Client: Which surface of the target does this nanobody cover? The target is the proteolytic domain of Lon protease from Fervidobacterium nodosum.

Target sequence: KPMIGVTTGLAWTPNGGTTLYIESTLIPGNGGLIITGQLGDVMKESVRIALSLARKIVGDEYAEKFTKNDIHVHVPEGAVPKDGPSAGVTITTALVSVVKNIPVRNDIAMTGEITLRGRVLPVGGIKEKVMAAYRKGIYHVILPKKNEVDIEKVPEVVRTKMKFTFVETIEEVLEVALNE

Starting nanobody: EVQLVESGGGVVQPGGSLRLSCAASGFRVGIALMYWYRQAAGIERELIASINIQGITDYVDSVKGRFTISRDNSENTMYLQMNSLRAEDTGLYYCAKHQLSYIDPGGVYHPPSLVWGQGTLVTVSS

The two are predicted to dock like this:
Amino acid sequence: KPMIGVTTGLAWTPNGGTTLYIESTLIPGNGGLIITGQLGDVMKESVRIALSLARKIVGDEYAEKFTKNDIHVHVPEGAVPKDGPSAGVTITTALVSVVKNIPVRNDIAMTGEITLRGRVLPVGGIKEKVMAAYRKGIYHVILPKKNEVDIEKVPEVVRTKMKFTFVETIEEVLEVALNE
Amino acid sequence: EVQLVESGGGVVQPGGSLRLSCAASGFRVGIALMYWYRQAAGIERELIASINIQGITDYVDSVKGRFTISRDNSENTMYLQMNSLRAEDTGLYYCAKHQLSYIDPGGVYHPPSLVWGQGTLVTVSS
Repeated sequence: KPMIGVTTGLAWTPNGGTTLYIESTLIPGNGGLIITGQLGDVMKESVRIALSLARKIVGDEYAEKFTKNDIHVHVPEGAVPKDGPSAGVTITTALVSVVKNIPVRNDIAMTGEITLRGRVLPVGGIKEKVMAAYRKGIYHVILPKKNEVDIEKVPEVVRTKMKFTFVETIEEVLEVALNE
Repeated sequence: EVQLVESGGGVVQPGGSLRLSCAASGFRVGIALMYWYRQAAGIERELIASINIQGITDYVDSVKGRFTISRDNSENTMYLQMNSLRAEDTGLYYCAKHQLSYIDPGGVYHPPSLVWGQGTLVTVSS
């Protein structure tokens, strides 16, 4: 079921690919940022980048939501360390969803690193990430455009059962993830 | 499915105004990159205005200052307010939505494209 502030990301470890959920919510407060889920330093930086980008994307009409609330970003499954920049699109989507009060589709997963200018950078582990989505029953994935070539590494039996949408900007991610 | 339906076209005298509407379904106008195009007889469609998720608009020079793109998220509709109309503004007006490239479950590649409405005719004549 589509939920506000909850996005499905894809992670890759030496032990293979996995899905991860980014949960976010607004809590009355004074502009704080709360990050939980035992995230590593790179991923914490990704959350901070995503927050700045989300503020830029939603614009000045939403400025009070950031100053009169604390934002809590939580990544469940605390027994496994989580780090790296590839959840950037996932975190940003969750933040925009919760600020604009628009549900995120529950039938997609995504991966990609974001920049402050909203560009989506290529990431590693595409084969493992796609396989993880497939095993979880998620058959539509959003991937960086520059990773399009990496689809060839996915076994044909899996590749031909999935839809792959390729993006260059965070706005393109939001268009797919926050519609339908 | 994504659908776009334009309306509001008609015949107007030079100097007049019209407001075009683009009713959308299958996506939310407030989070999409959307466009207005126009097509005069015998000419390729030309992009005249755009609006992005942030509400930032852009216009071709020939309409800048005269046309205003806007949207109403509650009605899921994009608008084009056209003021100070001129004879050269006559044409068929289309709204469009960007469609990203993707590979479908059959393995077929779909390049980037636009989804178009059917168009609404604007005639500026005295």

Consultant: It covers a strand and an acidic helix near the domain's C-terminus, along with neighbouring helices and loops. The nanobody's CDR3 pairs with the strand through backbone hydrogen bonds, while CDR1 and CDR2 lie around the helix. Every structure and binding outcome here is a computed prediction, with no measurement behind it. Residues are numbered sequentially along each chain, not by an antibody scheme.

Client: Taking the starting design as the reference, does the nanobody bind better with Q54R?

Consultant: Yes, it is predicted to bind better. In CDR2, Gln54 rests against the target's Ile57. Arginine keeps that contact and adds a salt bridge to the target's Glu171, so pairing with the acidic helix probably explains the gain. This candidate becomes the reference.

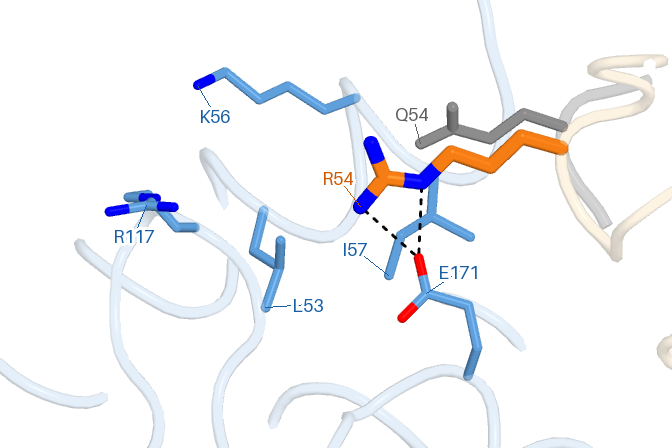
Q54R is shown near the target's Ile57 and Glu171, with the old side chain gray, the new one orange and target residues blue. The close-ups each come from a single predicted structure, whose polar contacts are dashed; only those that persist from model to model count as bonds in the text.

Client: Would R54F bind better or worse than the reference?

Consultant: Worse, by the prediction. Phenylalanine still touches the target's Ile57 but cannot form the salt bridge with Glu171, and the binder's Arg28 loses contact with the target's Ile102. Charge seems more useful here than hydrophobic bulk, and Arg54 stays.

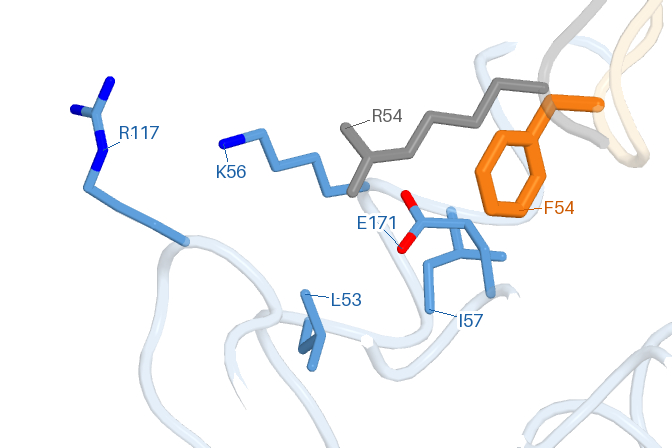
R54F is shown beside the target's Ile57 and Glu171.

Client: What happens to binding with R28Q?

Consultant: It is expected to go down. Arg28 in CDR1 lies against the target's Ile102, hydrogen-bonds to the backbone of Leu178, and uses its own backbone to bond with Asn179. Glutamine retains only the Ile102 contact. The lost bonds apparently outweigh a contact gained between the binder's Ile53 and the target's Ile57, so the edit is dropped.

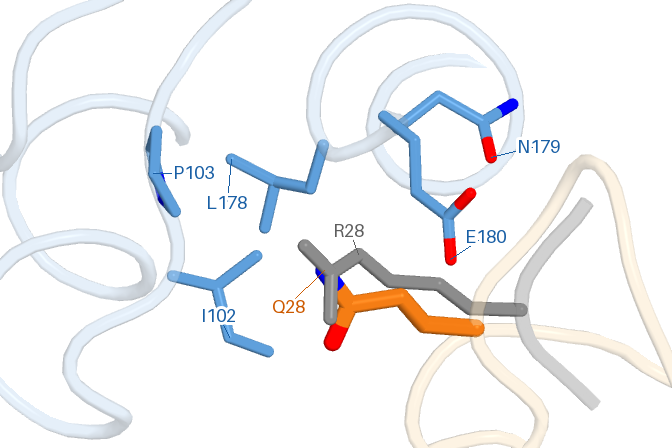
R28Q is shown with the target's Ile102, Leu178 and Asn179.

Client: Would I31M+S101P bind less well than the reference?

Consultant: No, it is predicted to bind better. In CDR1, Ile31 touches the target's Leu178 and Asn179, whereas the longer Met31 reaches a hydrophobic group formed by Ile102, Leu174 and Leu178. In CDR3, Pro101 preserves serine's backbone hydrogen bond with the target's Phe166, and the binder's Tyr102 gains contact with the target's Thr165. Methionine may fill the surface better and proline may stiffen the loop, but their contributions cannot be separated. Both are carried forward.

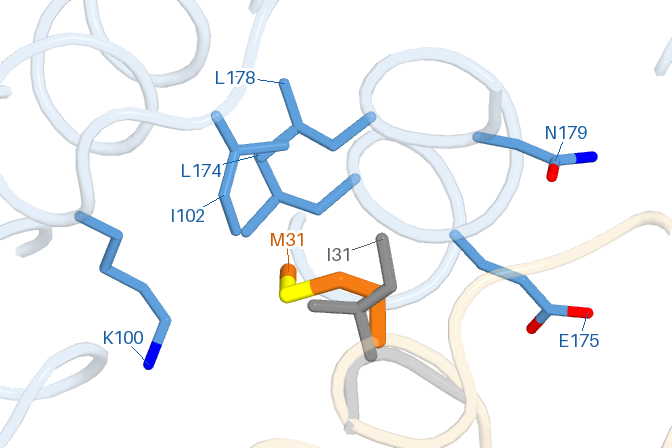
I31M is shown among the target's Ile102, Leu174, Leu178 and Asn179.

Client: Does R28Q+L100K improve binding?

Consultant: No, predicted binding is far worse. In the reference, the binder's Arg28 contacts the target's Ile102, Leu178 and Glu180, while the binder's Leu100 rests on the target's Thr165 and Glu172. This candidate cannot be placed reliably on the target, so there are no new contacts to interpret. R28Q is unfavorable alone in the earlier background and lysine may add to the damage, but its share is unknown. Neither edit is kept.

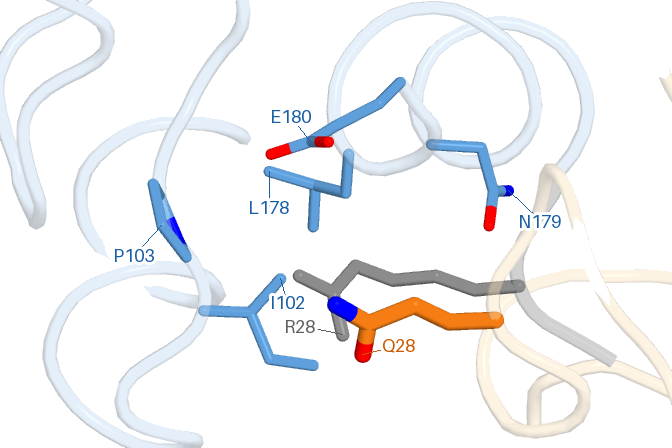
R28Q is shown near the target's Ile102, Leu178 and Glu180.

Client: Would L100M be better or worse than the reference?

Consultant: Better, as modelled. Methionine keeps leucine's contacts with the target's Thr165 and Glu172 and also reaches Glu175. Its flexible, unbranched chain may fit better between strand and helix. Along CDR3, Pro101, Ile103 and Pro105 gain contacts with the target's Lys145, Ile151 and Lys163 respectively, although the binder's Tyr102 leaves Thr165. This candidate is the new reference.

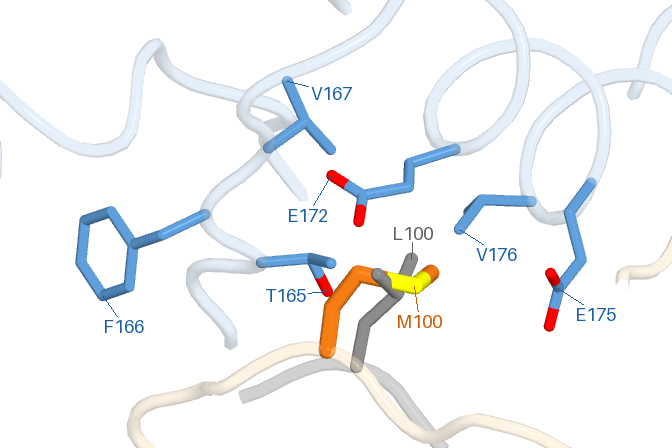
L100M is shown with the target's Thr165, Glu172 and Glu175.

Client: What does Y109R do to binding?

Consultant: Predicted binding stays put. Tyr109 in CDR3 touches the target's Glu148 and hydrogen-bonds to it. Arginine makes a salt bridge there instead, and the binder's Gly106 gains a backbone bond with the target's Thr160. Trading one polar interaction for another may bring little net benefit, and Tyr109 remains.

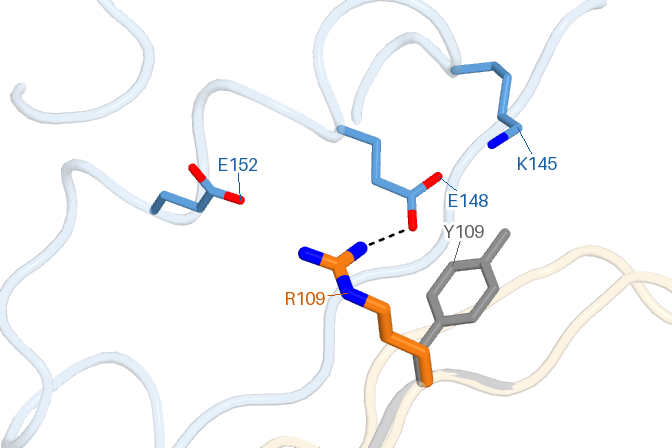
Y109R is shown beside the target's Lys145, Glu148 and Glu152.

Client: Would G106N bind less well?

Consultant: No, it is expected to bind about as well. Gly106 in CDR3 only grazes the target's Thr160, and asparagine does the same, finding no partner on the target for its amide. The reference is unchanged.

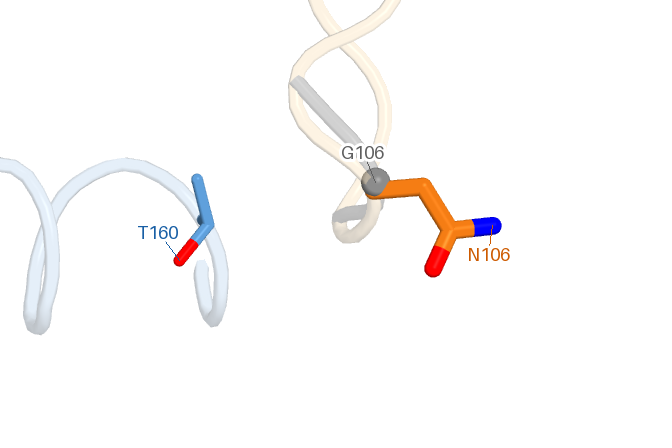
G106N is shown next to the target's Thr160.

Client: Does the nanobody bind better with P101Y?

Consultant: No, the prediction is far worse. Like proline, tyrosine touches the target's Lys145 and makes the backbone bond with Phe166. It adds packing against Phe166 and Glu148, plus a hydrogen bond to the latter. However, the binder's Tyr109 loses its hold on Glu148, and its Ile103 leaves the target's Ile151. The large ring seems to gain contacts at its neighbours' expense, so Pro101 stays.

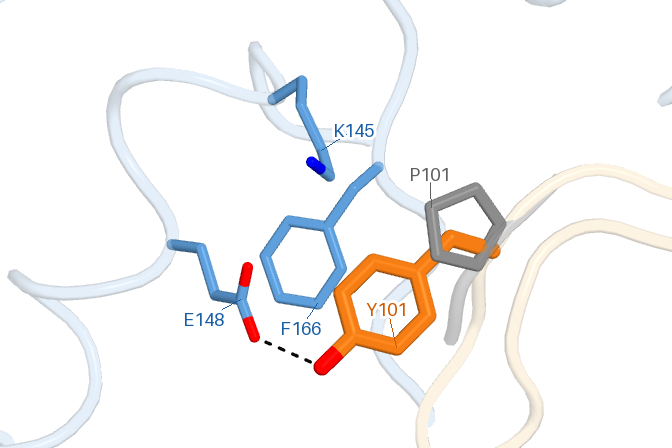
P101Y is shown with the target's Lys145, Glu148 and Phe166.

Client: Is P101A better or worse than the reference?

Consultant: Neither; computed binding is about the same. Alanine keeps the contact with the target's Lys145 and the backbone bond with Phe166, which it also packs against. The binder's Met100 shifts from the target's Glu175 to Val176. This suggests that proline's rigid ring is not essential, though it remains in the reference.

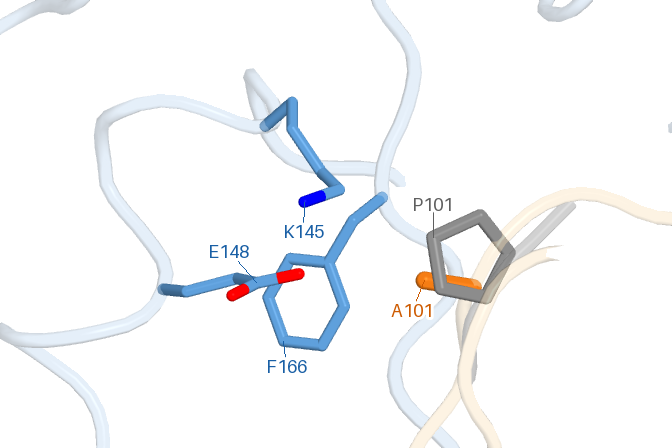
P101A is shown with the target's Lys145, Glu148 and Phe166.

Client: What happens with A32V+Y102S?

Consultant: Binding is predicted to fall. In CDR1, alanine and valine both touch the target's Glu175. In CDR3, Tyr102 lies against the target's Lys163, while serine only skims the strand. The binder's Ile53 loses the target's Glu171 and Leu174, and the binder's Ile103 loses the target's Ile151. New contacts, including a salt bridge from the binder's Asp104 to the target's Lys163, do not compensate. The missing ring, valine's added bulk or both could be responsible, and neither edit is kept.

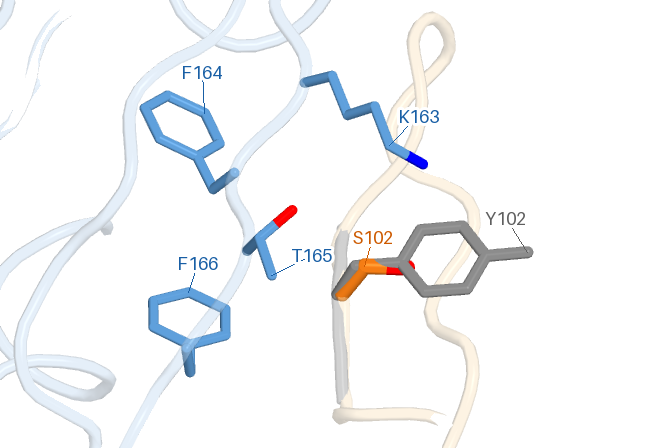
Y102S is shown along the target's Lys163, Phe164, Thr165 and Phe166.

Client: Would P101V bind less well than the reference?

Consultant: Yes, far less well, according to the prediction. Valine retains the backbone bond with the target's Phe166 but loses proline's contact with Lys145. The binder also gives up hydrogen bonds from Gly26 and Tyr109 to the target's Asn179 and Glu148, and its Ile103 leaves the target's Ile151, despite a few gains elsewhere. Since alanine is tolerated, branching next to the backbone may be what unsettles the loop. Pro101 is retained.

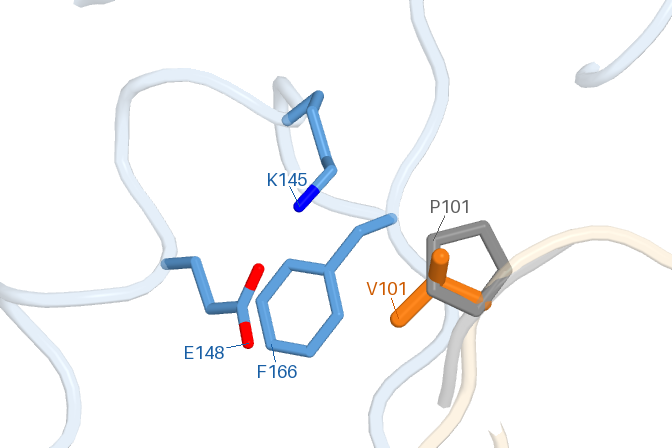
P101V is shown with the target's Lys145, Glu148 and Phe166.

Client: Does F27T make binding better?

Consultant: No, it is modelled as about the same. Phenylalanine and threonine at this CDR1 position both make only glancing contact with the target's Asn179, so the ring appears to contribute little to the interface. The binder's Met31 picks up the target's Lys100 without evident benefit, and the reference stands.

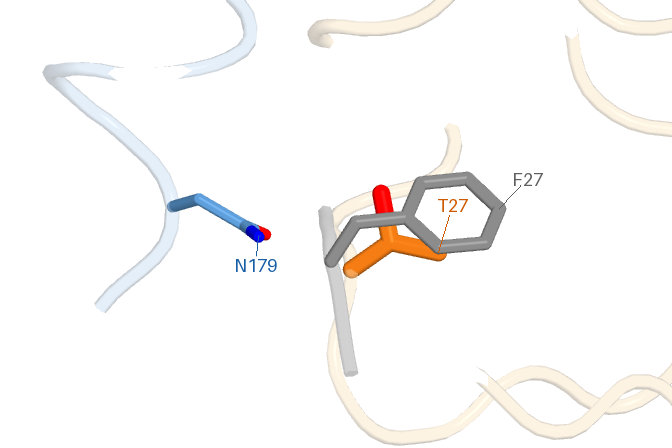
F27T is shown near the target's Asn179.

Client: Would G106S bind better or worse?

Consultant: Neither; the prediction is about level with the reference. Serine, like glycine, hardly reaches the target's Thr160, which fits a position at the edge of the interface. Gly106 stays.

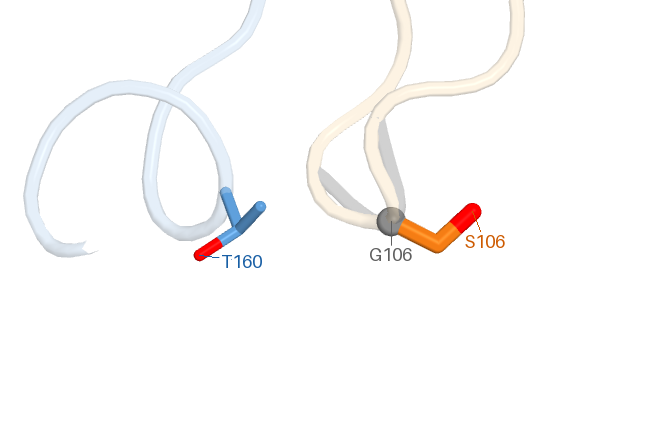
G106S is shown next to the target's Thr160.

Client: What happens to binding with I53V?

Consultant: It is expected to hold steady. Ile53 in CDR2 touches the target's Glu171 and Leu174, while valine, one carbon smaller, keeps only Glu171. The Leu174 contact seems dispensable from this position, but the edit is not adopted.

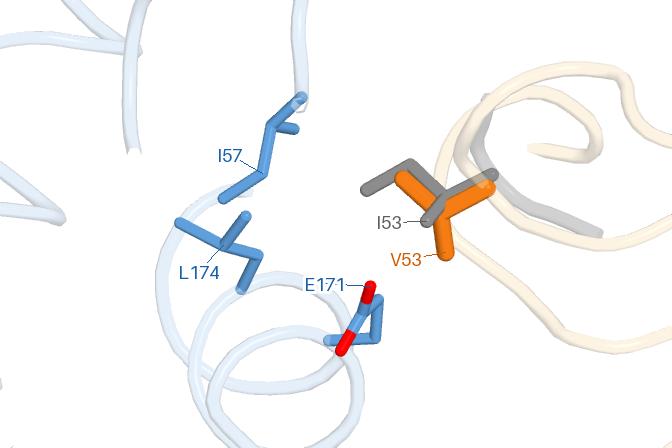
I53V is shown among the target's Ile57, Glu171 and Leu174.

Client: Would K97H bind less well than the reference?

Consultant: Yes, predicted binding is far weaker. Lys97 in CDR3 lies against the target's Glu175 and forms a salt bridge with it. Histidine still touches and hydrogen-bonds to that glutamate, but it is shorter and mostly uncharged at neutral pH. Losing the charge pair is the likely cause, and a salt bridge gained between the binder's Arg28 and the target's Glu180 does not make up for it. Lys97 stays.

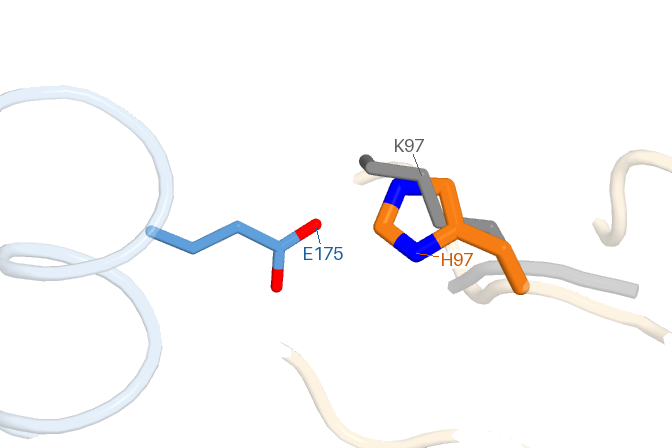
K97H is shown beside the target's Glu175.

Client: Which design comes out best overall?

Consultant: The one carrying I31M+Q54R+L100M+S101P. It is predicted to bind far better than the starting nanobody, and its interface is modelled with confidence.

Final sequence: EVQLVESGGGVVQPGGSLRLSCAASGFRVGMALMYWYRQAAGIERELIASINIRGITDYVDSVKGRFTISRDNSENTMYLQMNSLRAEDTGLYYCAKHQMPYIDPGGVYHPPSLVWGQGTLVTVSS

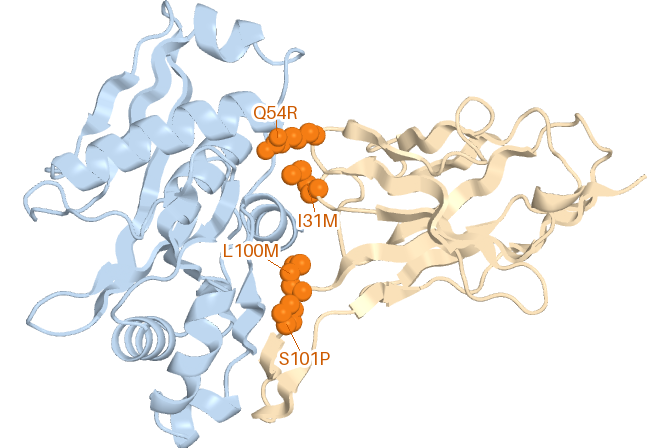
The whole final complex is shown with the target pale blue, the binder pale orange and the side chains that differ from the start as orange spheres.

Client: So what does this target want from a binder?

Consultant: The predictions favor positive charge facing the acidic helix, most clearly the binder's Lys97 against the target's Glu175. They also favor arginine at binder position 54, although its salt bridge to the target's Glu171 is absent from the final model, which leaves that explanation tentative. In CDR1 they favor Arg28, which reaches the target's Ile102 and the backbone of Leu178.

For packing, they favor methionine at binder position 100, between strand and helix. The binder's Met31 suits the target's Leu174 and Leu178, though its benefit appears only together with S101P. CDR3 pairs with the target's Phe166 and Phe164 through the backbones of binder residues 101 and 103, with proline or alanine preferred at 101 and Tyr102 lying on the target's Lys163.

On the binder, the predictions argue against tyrosine or valine at 101, the neutral replacements tried at 28, 54 and 97, and the pairs R28Q+L100K and A32V+Y102S. The edits at 27, 53, 106 and 109 make little difference. Extra contacts at one position are no guarantee of better predicted binding, especially when neighbouring residues lose theirs.